# Fitting a minibinder to an iron-containing alcohol dehydrogenase

The starting design is a 93-residue helical minibinder, and its target is an iron-containing alcohol dehydrogenase from Eubacteriales, possibly a single domain of it. Nothing here has been made or tested: structures and binding outcomes alike are computed.

Target sequence: MTRDFTPDYNSGLAHAIFYALTKYPVIEEKHLHGEVVGFGVLFALLCDEQEEEFLKIYKLNKQLGLPTKLSEIDITPDEFRETITRIPFMSDVNHYPYPITEDMLYQAWNRLKKMSVL

Starting design: GKKEIKEKYKEALKKYDKKKKKLIKKILKKYPGEKGEKLAKEIEEDFEIVRKIYGSLIIFHLESEDFDEEEALRAISDADKIFDKVEEFYENL

A model of the two together, with the target as the first chain:
Amino acid sequence: MTRDFTPDYNSGLAHAIFYALTKYPVIEEKHLHGEVVGFGVLFALLCDEQEEEFLKIYKLNKQLGLPTKLSEIDITPDEFRETITRIPFMSDVNHYPYPITEDMLYQAWNRLKKMSVL
Amino acid sequence: GKKEIKEKYKEALKKYDKKKKKLIKKILKKYPGEKGEKLAKEIEEDFEIVRKIYGSLIIFHLESEDFDEEEALRAISDADKIFDKVEEFYENL
């Protein structure tokens, strides 16, 4: 039951990703808060190694026309690399049950890029 | 404050449940049989996923020491838009 609600303990990371991205004005100017948080949920699920739930959310986002890749939120790879450097130090992830690291975020990003090619 | 946001969230949940049930009725009428049943299950799953994601975010705001009412209201408003997208997808099949 709580596993069906598992994005909740990952919501801190999804929110951290959204908040870190707001450094770039395009996020607030062109995108719904919820669609960027939903993009962040994809990363949170991958960092938590929840492959099946990741695929469900990925499919849902694709079906609804919600972002599944950086270009769809108008963020360049360089901008996202800079964003990744800030996320591990944000208070939103301080009380996470495990450390959030740059390496975890890069691994999640690489996994997501493989889906976008397919 | 938080009390007002909690009430708005409760009202939103009731609205989403009504939207879901109404959509499922339309789908089952348009697609009798096995196809309609499959679509109804997909609608249930999609609504539940959206509820989990955005409900969790709203609860996160409500439990935050740095509660920001405007951000909580925006989260509720964004959830409405995402549920509308789910409804629109199935209505345009």

The binder rests its second and third helices against the enzyme. On helix 2, Ile49 and Ile53 meet target Ile57, while Leu57, Phe60 and His61 gather around target His15. On helix 3, Arg74 forms a salt bridge with target Glu28, Asp78 hydrogen bonds to the backbone of target His33 and Gly34, and Ile82, Lys85 and Val86 cover the patch formed by target Leu64 and Leu66.

Each candidate is built on and compared with the reference, meaning the best design so far.

## Serine 56 to asparagine, leucine 57 to histidine

In summary, this pair is a predicted improvement. On helix 2, Ser56 only grazes target Ser11, whereas Asn56 rests against target Asn10. His57 keeps leucine's contact with target Val37 and hydrogen bonds to target His15, suggesting that a polar ring suits this partly polar surface. The pose also shifts, and neither substitution can take sole credit. Both carry forward.

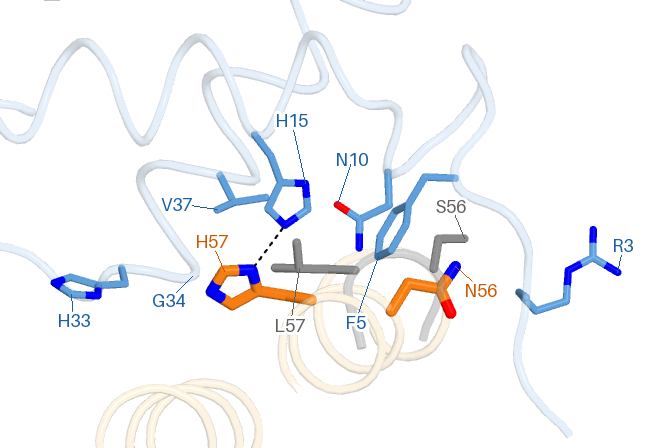
Leucine 57 to histidine and serine 56 to asparagine near target Asn10, His15 and Val37, with old side chains gray, new ones orange and target residues blue. In every panel, a dashed line is a polar contact in that particular model; the description keeps to bonds found in a majority of the models.

## Lysine 35 to glutamate, isoleucine 53 to phenylalanine, tyrosine 54 to phenylalanine, phenylalanine 89 to isoleucine

Grafting these onto the reference greatly loosens its predicted grip, leaving no reliable placement. In the reference, Ile53 nestles among target Tyr9, Val41 and Ile57, where a ring may be too bulky. Tyr54 and Phe89, which touch target Gly34 and Gln63 respectively, could also matter, while Lys35 has no stable partner.

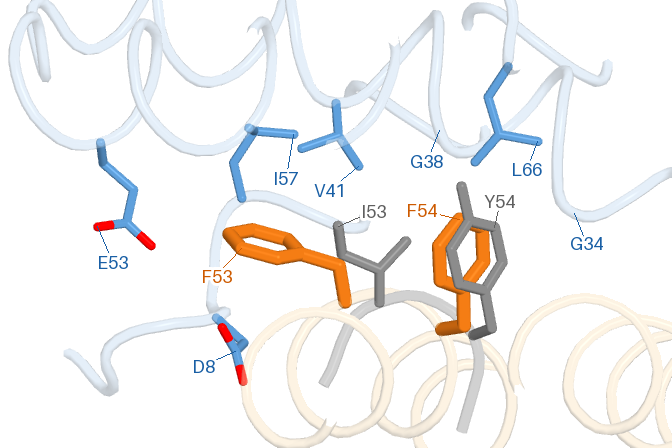
Isoleucine 53 and tyrosine 54 to phenylalanine, near target Gly34, Val41 and Ile57.

## Asparagine 56 to leucine, histidine 57 to glutamine, phenylalanine 60 to threonine, valine 86 to isoleucine

These substitutions yield a binder expected to grip far less firmly. Its position is uncertain, but replacing His57 and Phe60 together plausibly disrupts the fit around target His15. The residues touching target Asn10 and Leu64 change too.

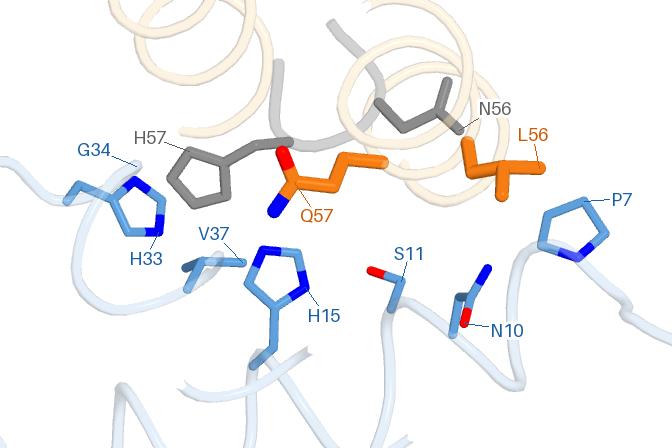
Histidine 57 to glutamine and asparagine 56 to leucine, near target Asn10 and His15.

## Glutamate 63 to glutamine, aspartate 78 to methionine

For this pair, predicted binding is much lower, with no dependable pose. Glu63 has no lasting contact, so suspicion falls on Asp78. Its carboxylate accepts hydrogen bonds from the backbone of target His33 and Gly34, a job methionine does poorly.

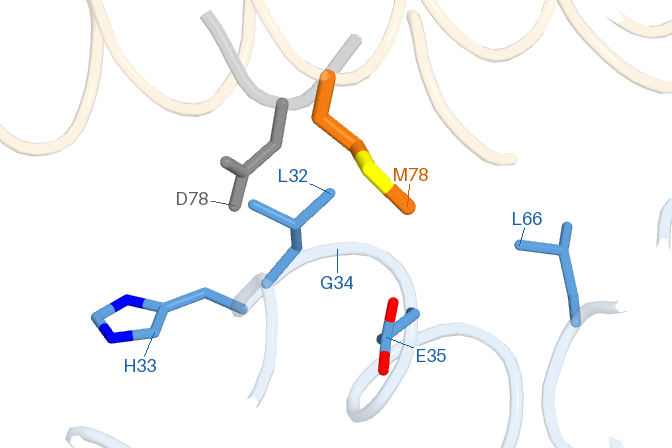
Aspartate 78 to methionine, near target Leu32, His33 and Gly34.

## Arginine 74 to tyrosine, lysine 85 to alanine

Applied to helix 3, these substitutions are predicted to be strongly detrimental. Tyr74 gives up arginine's salt bridge to target Glu28 and hydrogen bond to target His33. Lys85 lies across target Leu64 and Leu66, while the short alanine only brushes the former. Both losses probably contribute.

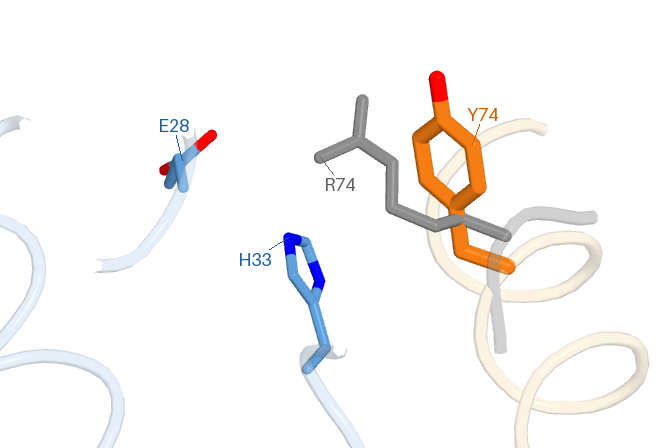
Arginine 74 to tyrosine, near target Glu28 and His33.

## Isoleucine 49 to valine, phenylalanine 60 to lysine

The computed verdict on this pair is a setback. Val49 still meets target Ile57 and Leu60 and adds target Lys56. Lys60 stays against target His15 but loses phenylalanine's contact with target Tyr19. Reduced hydrophobic bulk at either position could be responsible.

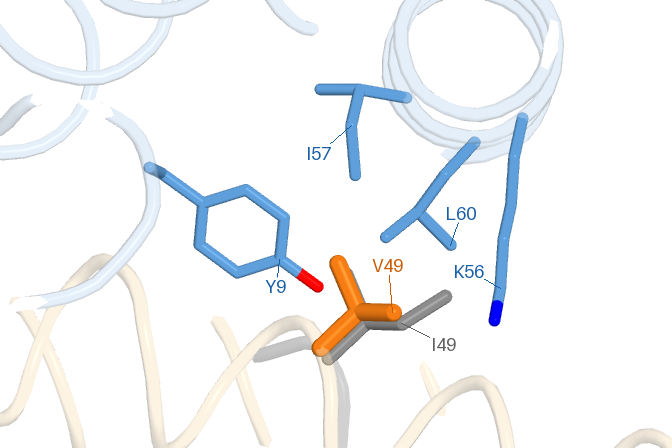
Isoleucine 49 to valine, near target Lys56, Ile57 and Leu60.

## Glutamate 63 to threonine, arginine 74 to tyrosine

Adding these to the reference loosens its modelled grip. Position 63 has no stable partner either way, while Tyr74 lets go of target Glu28 and His33. Binder Ile59 gains contact with target Phe5, apparently too little to make up for the arginine.

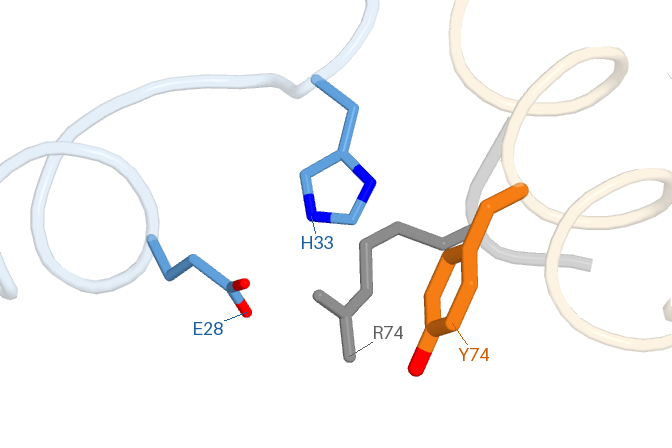
Arginine 74 to tyrosine, beside target Glu28 and His33.

## Valine 50 to arginine, histidine 57 to leucine, aspartate 78 to proline, lysine 85 to serine

With this set, computed binding is far lower, and no trustworthy pose emerges. Leucine and proline cannot supply the hydrogen bonds of His57 and Asp78, and proline may distort helix 3. A charge near target Leu60 and a shorter side chain beside target Leu66 could add to the cost.

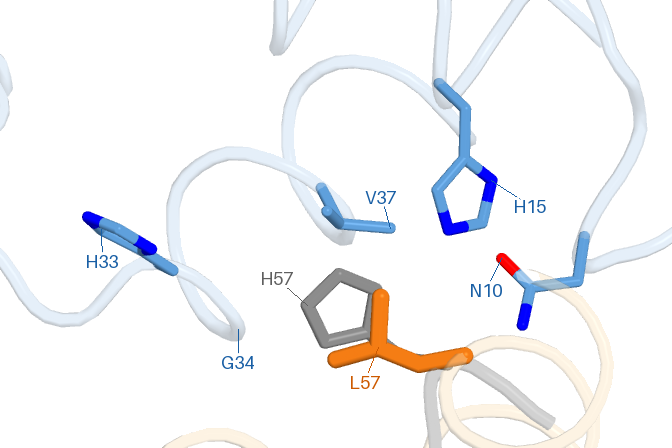
Histidine 57 to leucine, drawn on the reference pose near target His15 and Val37.

## Phenylalanine 60 to arginine, glutamate 71 to glutamine

In this binder, the pair is predicted to be roughly neutral. Arg60 trades contact with target Tyr19 for a hydrogen bond to target His15 and a salt bridge with target Asp92. Gln71 preserves the hydrogen bond to target His33, but Asp78 loses its bond to target Gly34. Gains and losses may cancel, and the reference stays.

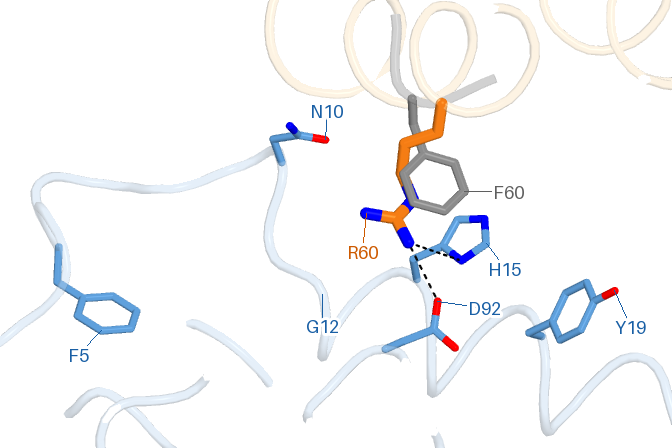
Phenylalanine 60 to arginine, near target His15, Tyr19 and Asp92.

## Asparagine 56 to threonine, phenylalanine 60 to leucine, arginine 74 to asparagine, phenylalanine 89 to glutamine

Taken together, these are a large predicted setback. Short, neutral asparagine cannot reproduce the salt bridge from Arg74 to target Glu28. With three other interface residues changing and the pose unresolved, however, the cause stays open.

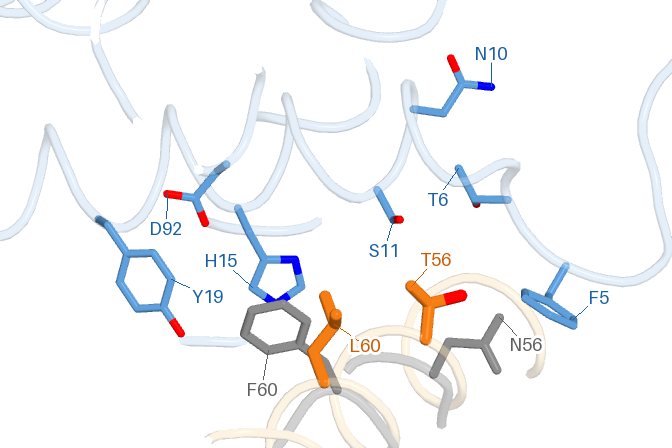
Phenylalanine 60 to leucine and asparagine 56 to threonine, near target Asn10, His15 and Tyr19.

## Glutamate 42 to lysine, histidine 61 to leucine

Grafting this pair onto helix 2 improves the predicted grip. Direct contacts explain little: Lys42 only skims target Gln63, and Leu61, like the histidine, grazes target Tyr19. The benefit may come from subtle reseating, since Asp46 regains a hydrogen bond to target Gln63, His57 meets target Phe18, and Glu71 settles against target His33. This candidate becomes the reference.

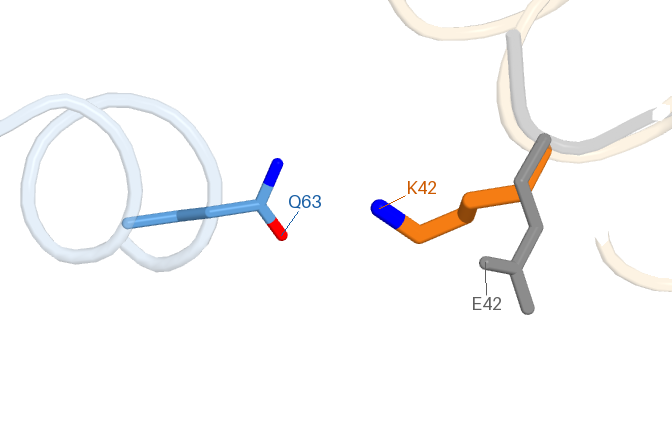
Glutamate 42 to lysine, near target Gln63.

## Lysine 52 to alanine, isoleucine 82 to threonine

The resulting binder is modelled to grip much less firmly. Ala52 loses lysine's salt bridge with target Asp8 and its contact with target Tyr9. Smaller, more polar Thr82 hardly reaches target Leu66, probably leaving that hydrophobic spot poorly covered. Lys85 also slips off that leucine, and Tyr54 loses a hydrogen bond to target Gly34.

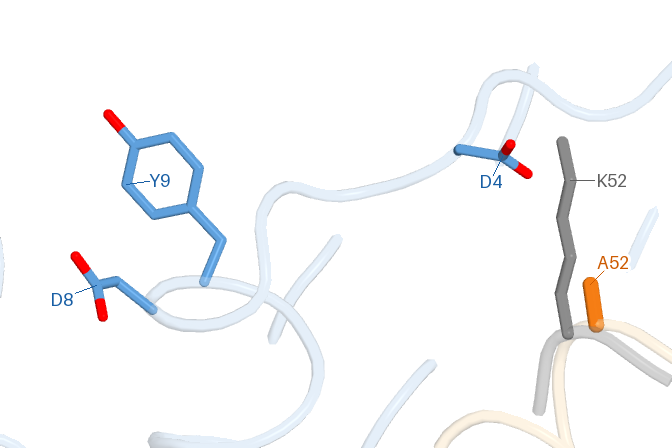
Lysine 52 to alanine, near target Asp8 and Tyr9.

## Valine 50 to methionine, lysine 85 to tryptophan

For these substitutions, expected binding is far lower. Met50 makes fuller contact with target Leu60, and Trp85 keeps target Leu66 while exchanging target Leu64 for Leu32. These reasonable-looking contacts do not explain the drop.

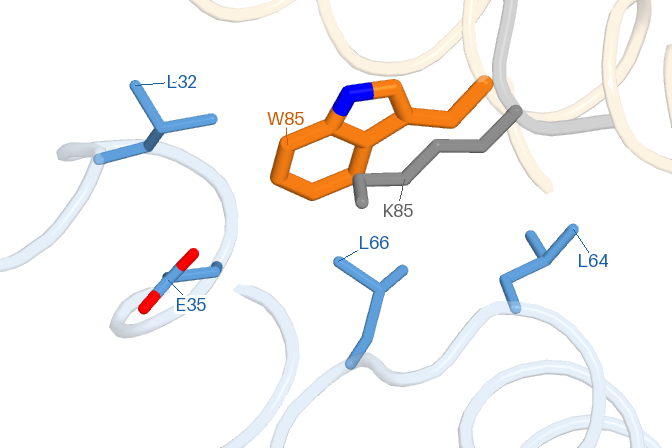
Lysine 85 to tryptophan, near target Leu32, Leu64 and Leu66.

## Aspartate 46 to histidine, histidine 57 to lysine

Applied to helix 2, this pair is predicted to be highly detrimental, with no convincing placement. In the reference, Asp46 hydrogen bonds to target Gln63, and His57 bonds to target His15 while touching target Phe18 and Val37. A charged lysine may sit badly among those hydrophobic neighbours, though either substitution could be responsible.

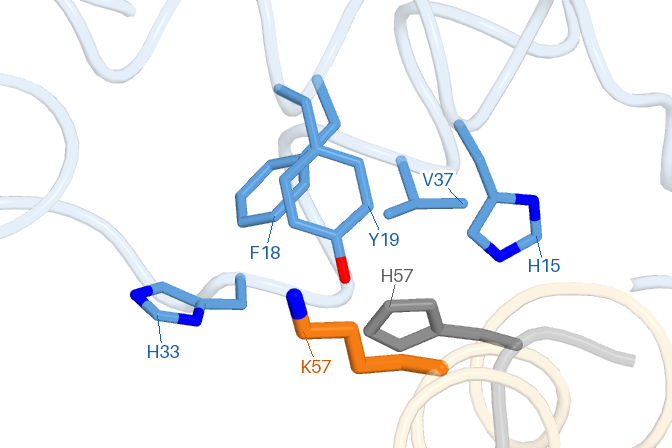
Histidine 57 to lysine, near target His15, Phe18 and Val37.

## Lysine 20 to arginine, lysine 52 to arginine, phenylalanine 60 to asparagine, glutamate 71 to methionine

Overall, this set is a computed improvement. Arg52 exchanges the salt bridge with target Asp8 for a hydrogen bond to the backbone of target Pro7. Asn60 leaves target Tyr19 but bonds to the backbone of target Ser11. Met71 gives up a hydrogen bond to target His33 and lies against that ring and target Phe18, a plausible home for a flexible nonpolar chain. Arg20, on helix 1, makes no lasting contact.

Elsewhere, His57 gains a hydrogen bond to target His33 as Arg74 loses one. No single substitution is isolated, and all four carry forward.

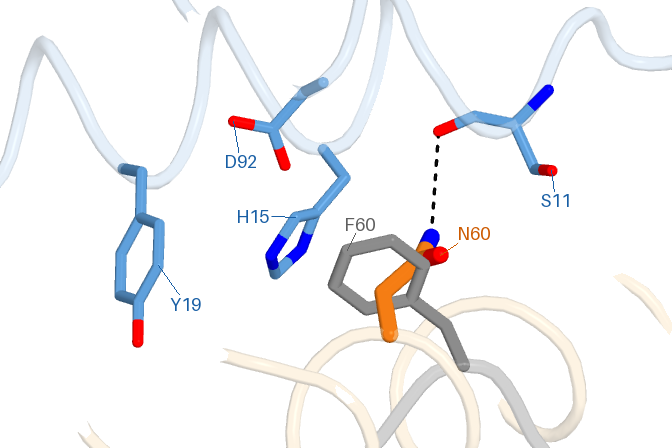
Phenylalanine 60 to asparagine, near target Ser11, His15 and Tyr19.

## Aspartate 46 to tryptophan, isoleucine 53 to lysine, arginine 74 to valine, phenylalanine 89 to asparagine

Putting these into the reference sharply loosens its predicted grip and leaves the pose undetermined. Lys53 would bring a charge against hydrophobic target Val41, and Val74 cannot form a salt bridge with target Glu28. Replacing Asp46 and Phe89 may also disturb the fit around target Gln63.

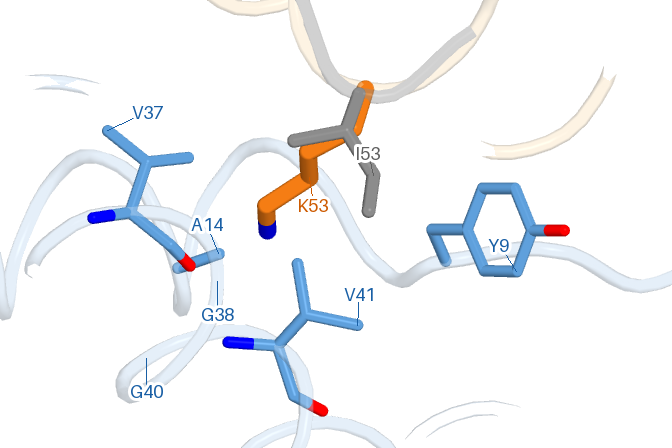
Isoleucine 53 to lysine, drawn on the reference pose near target Tyr9, Val37 and Val41.

## Lysine 42 to alanine, aspartate 46 to proline, lysine 81 to alanine, lysine 85 to glutamate

This combination yields a binder predicted to hold far less firmly. Pro46 loses the hydrogen bond to target Gln63 and may strain helix 2, while Ala42 gives up only a glancing contact. Ala81 and Glu85 scarcely reach target Leu32 and Leu66, where the lysines rest in the reference. A new salt bridge from binder Glu45 to target Lys56 apparently cannot compensate.

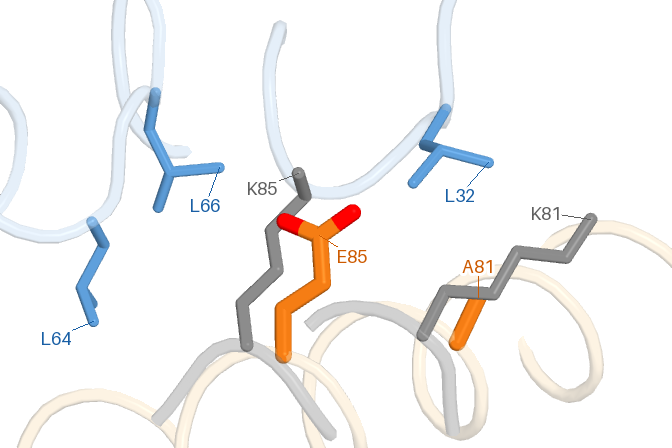
Lysine 85 to glutamate and lysine 81 to alanine, near target Leu32, Leu64 and Leu66.

## The final design

The best design carries Arg20, Lys42, Arg52, Asn56, His57, Asn60, Leu61 and Met71. It is predicted to bind far better than the start, with a confidently modelled interface.

Final sequence: GKKEIKEKYKEALKKYDKKRKKLIKKILKKYPGEKGEKLAKKIEEDFEIVRRIYGNHIINLLESEDFDEEMALRAISDADKIFDKVEEFYENL

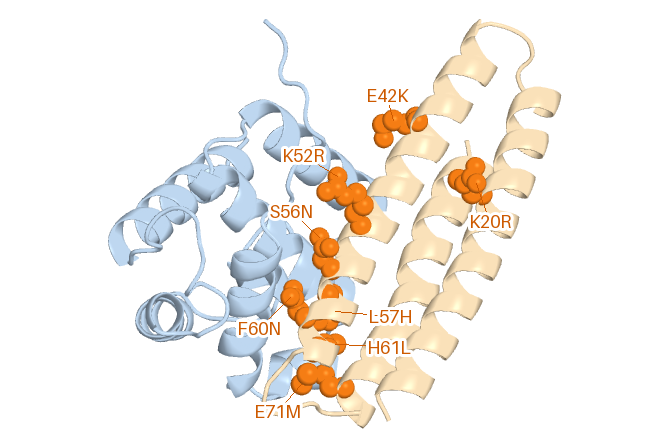
The final complex, with the target pale blue, the binder pale orange and side chains that differ from the start as orange spheres.

## What this target wants

Every candidate combines substitutions, so preferences at single positions are inferences. On helix 2, the predictions favor aliphatic Ile49 and Ile53 against the hydrophobic surface of target Val41, Ile57 and Leu60. Around them they favor hydrogen bonding: Asp46 to target Gln63, a long basic residue at 52 to the loop around target Pro7, Tyr54 to target Gly34, and His57 to target His33. Position 60 need not be aromatic, as asparagine serves in the best design.

On helix 3, they favor methionine at 71 beside target Phe18, arginine at 74 for target Glu28, and aspartate at 78 for the backbone of target His33. Ile82, Val86 and the long chains of Lys81 and Lys85 cover target Leu32, Leu64 and Leu66.

The predictions argue against replacing Arg74 or Asp78, putting proline in either contact helix, placing lysine at 53 or 57, or trimming 52, 82 or 85. Extra hydrophobic bulk is no guarantee either: methionine at 50 with tryptophan at 85 touches the target yet is predicted to bind much more weakly.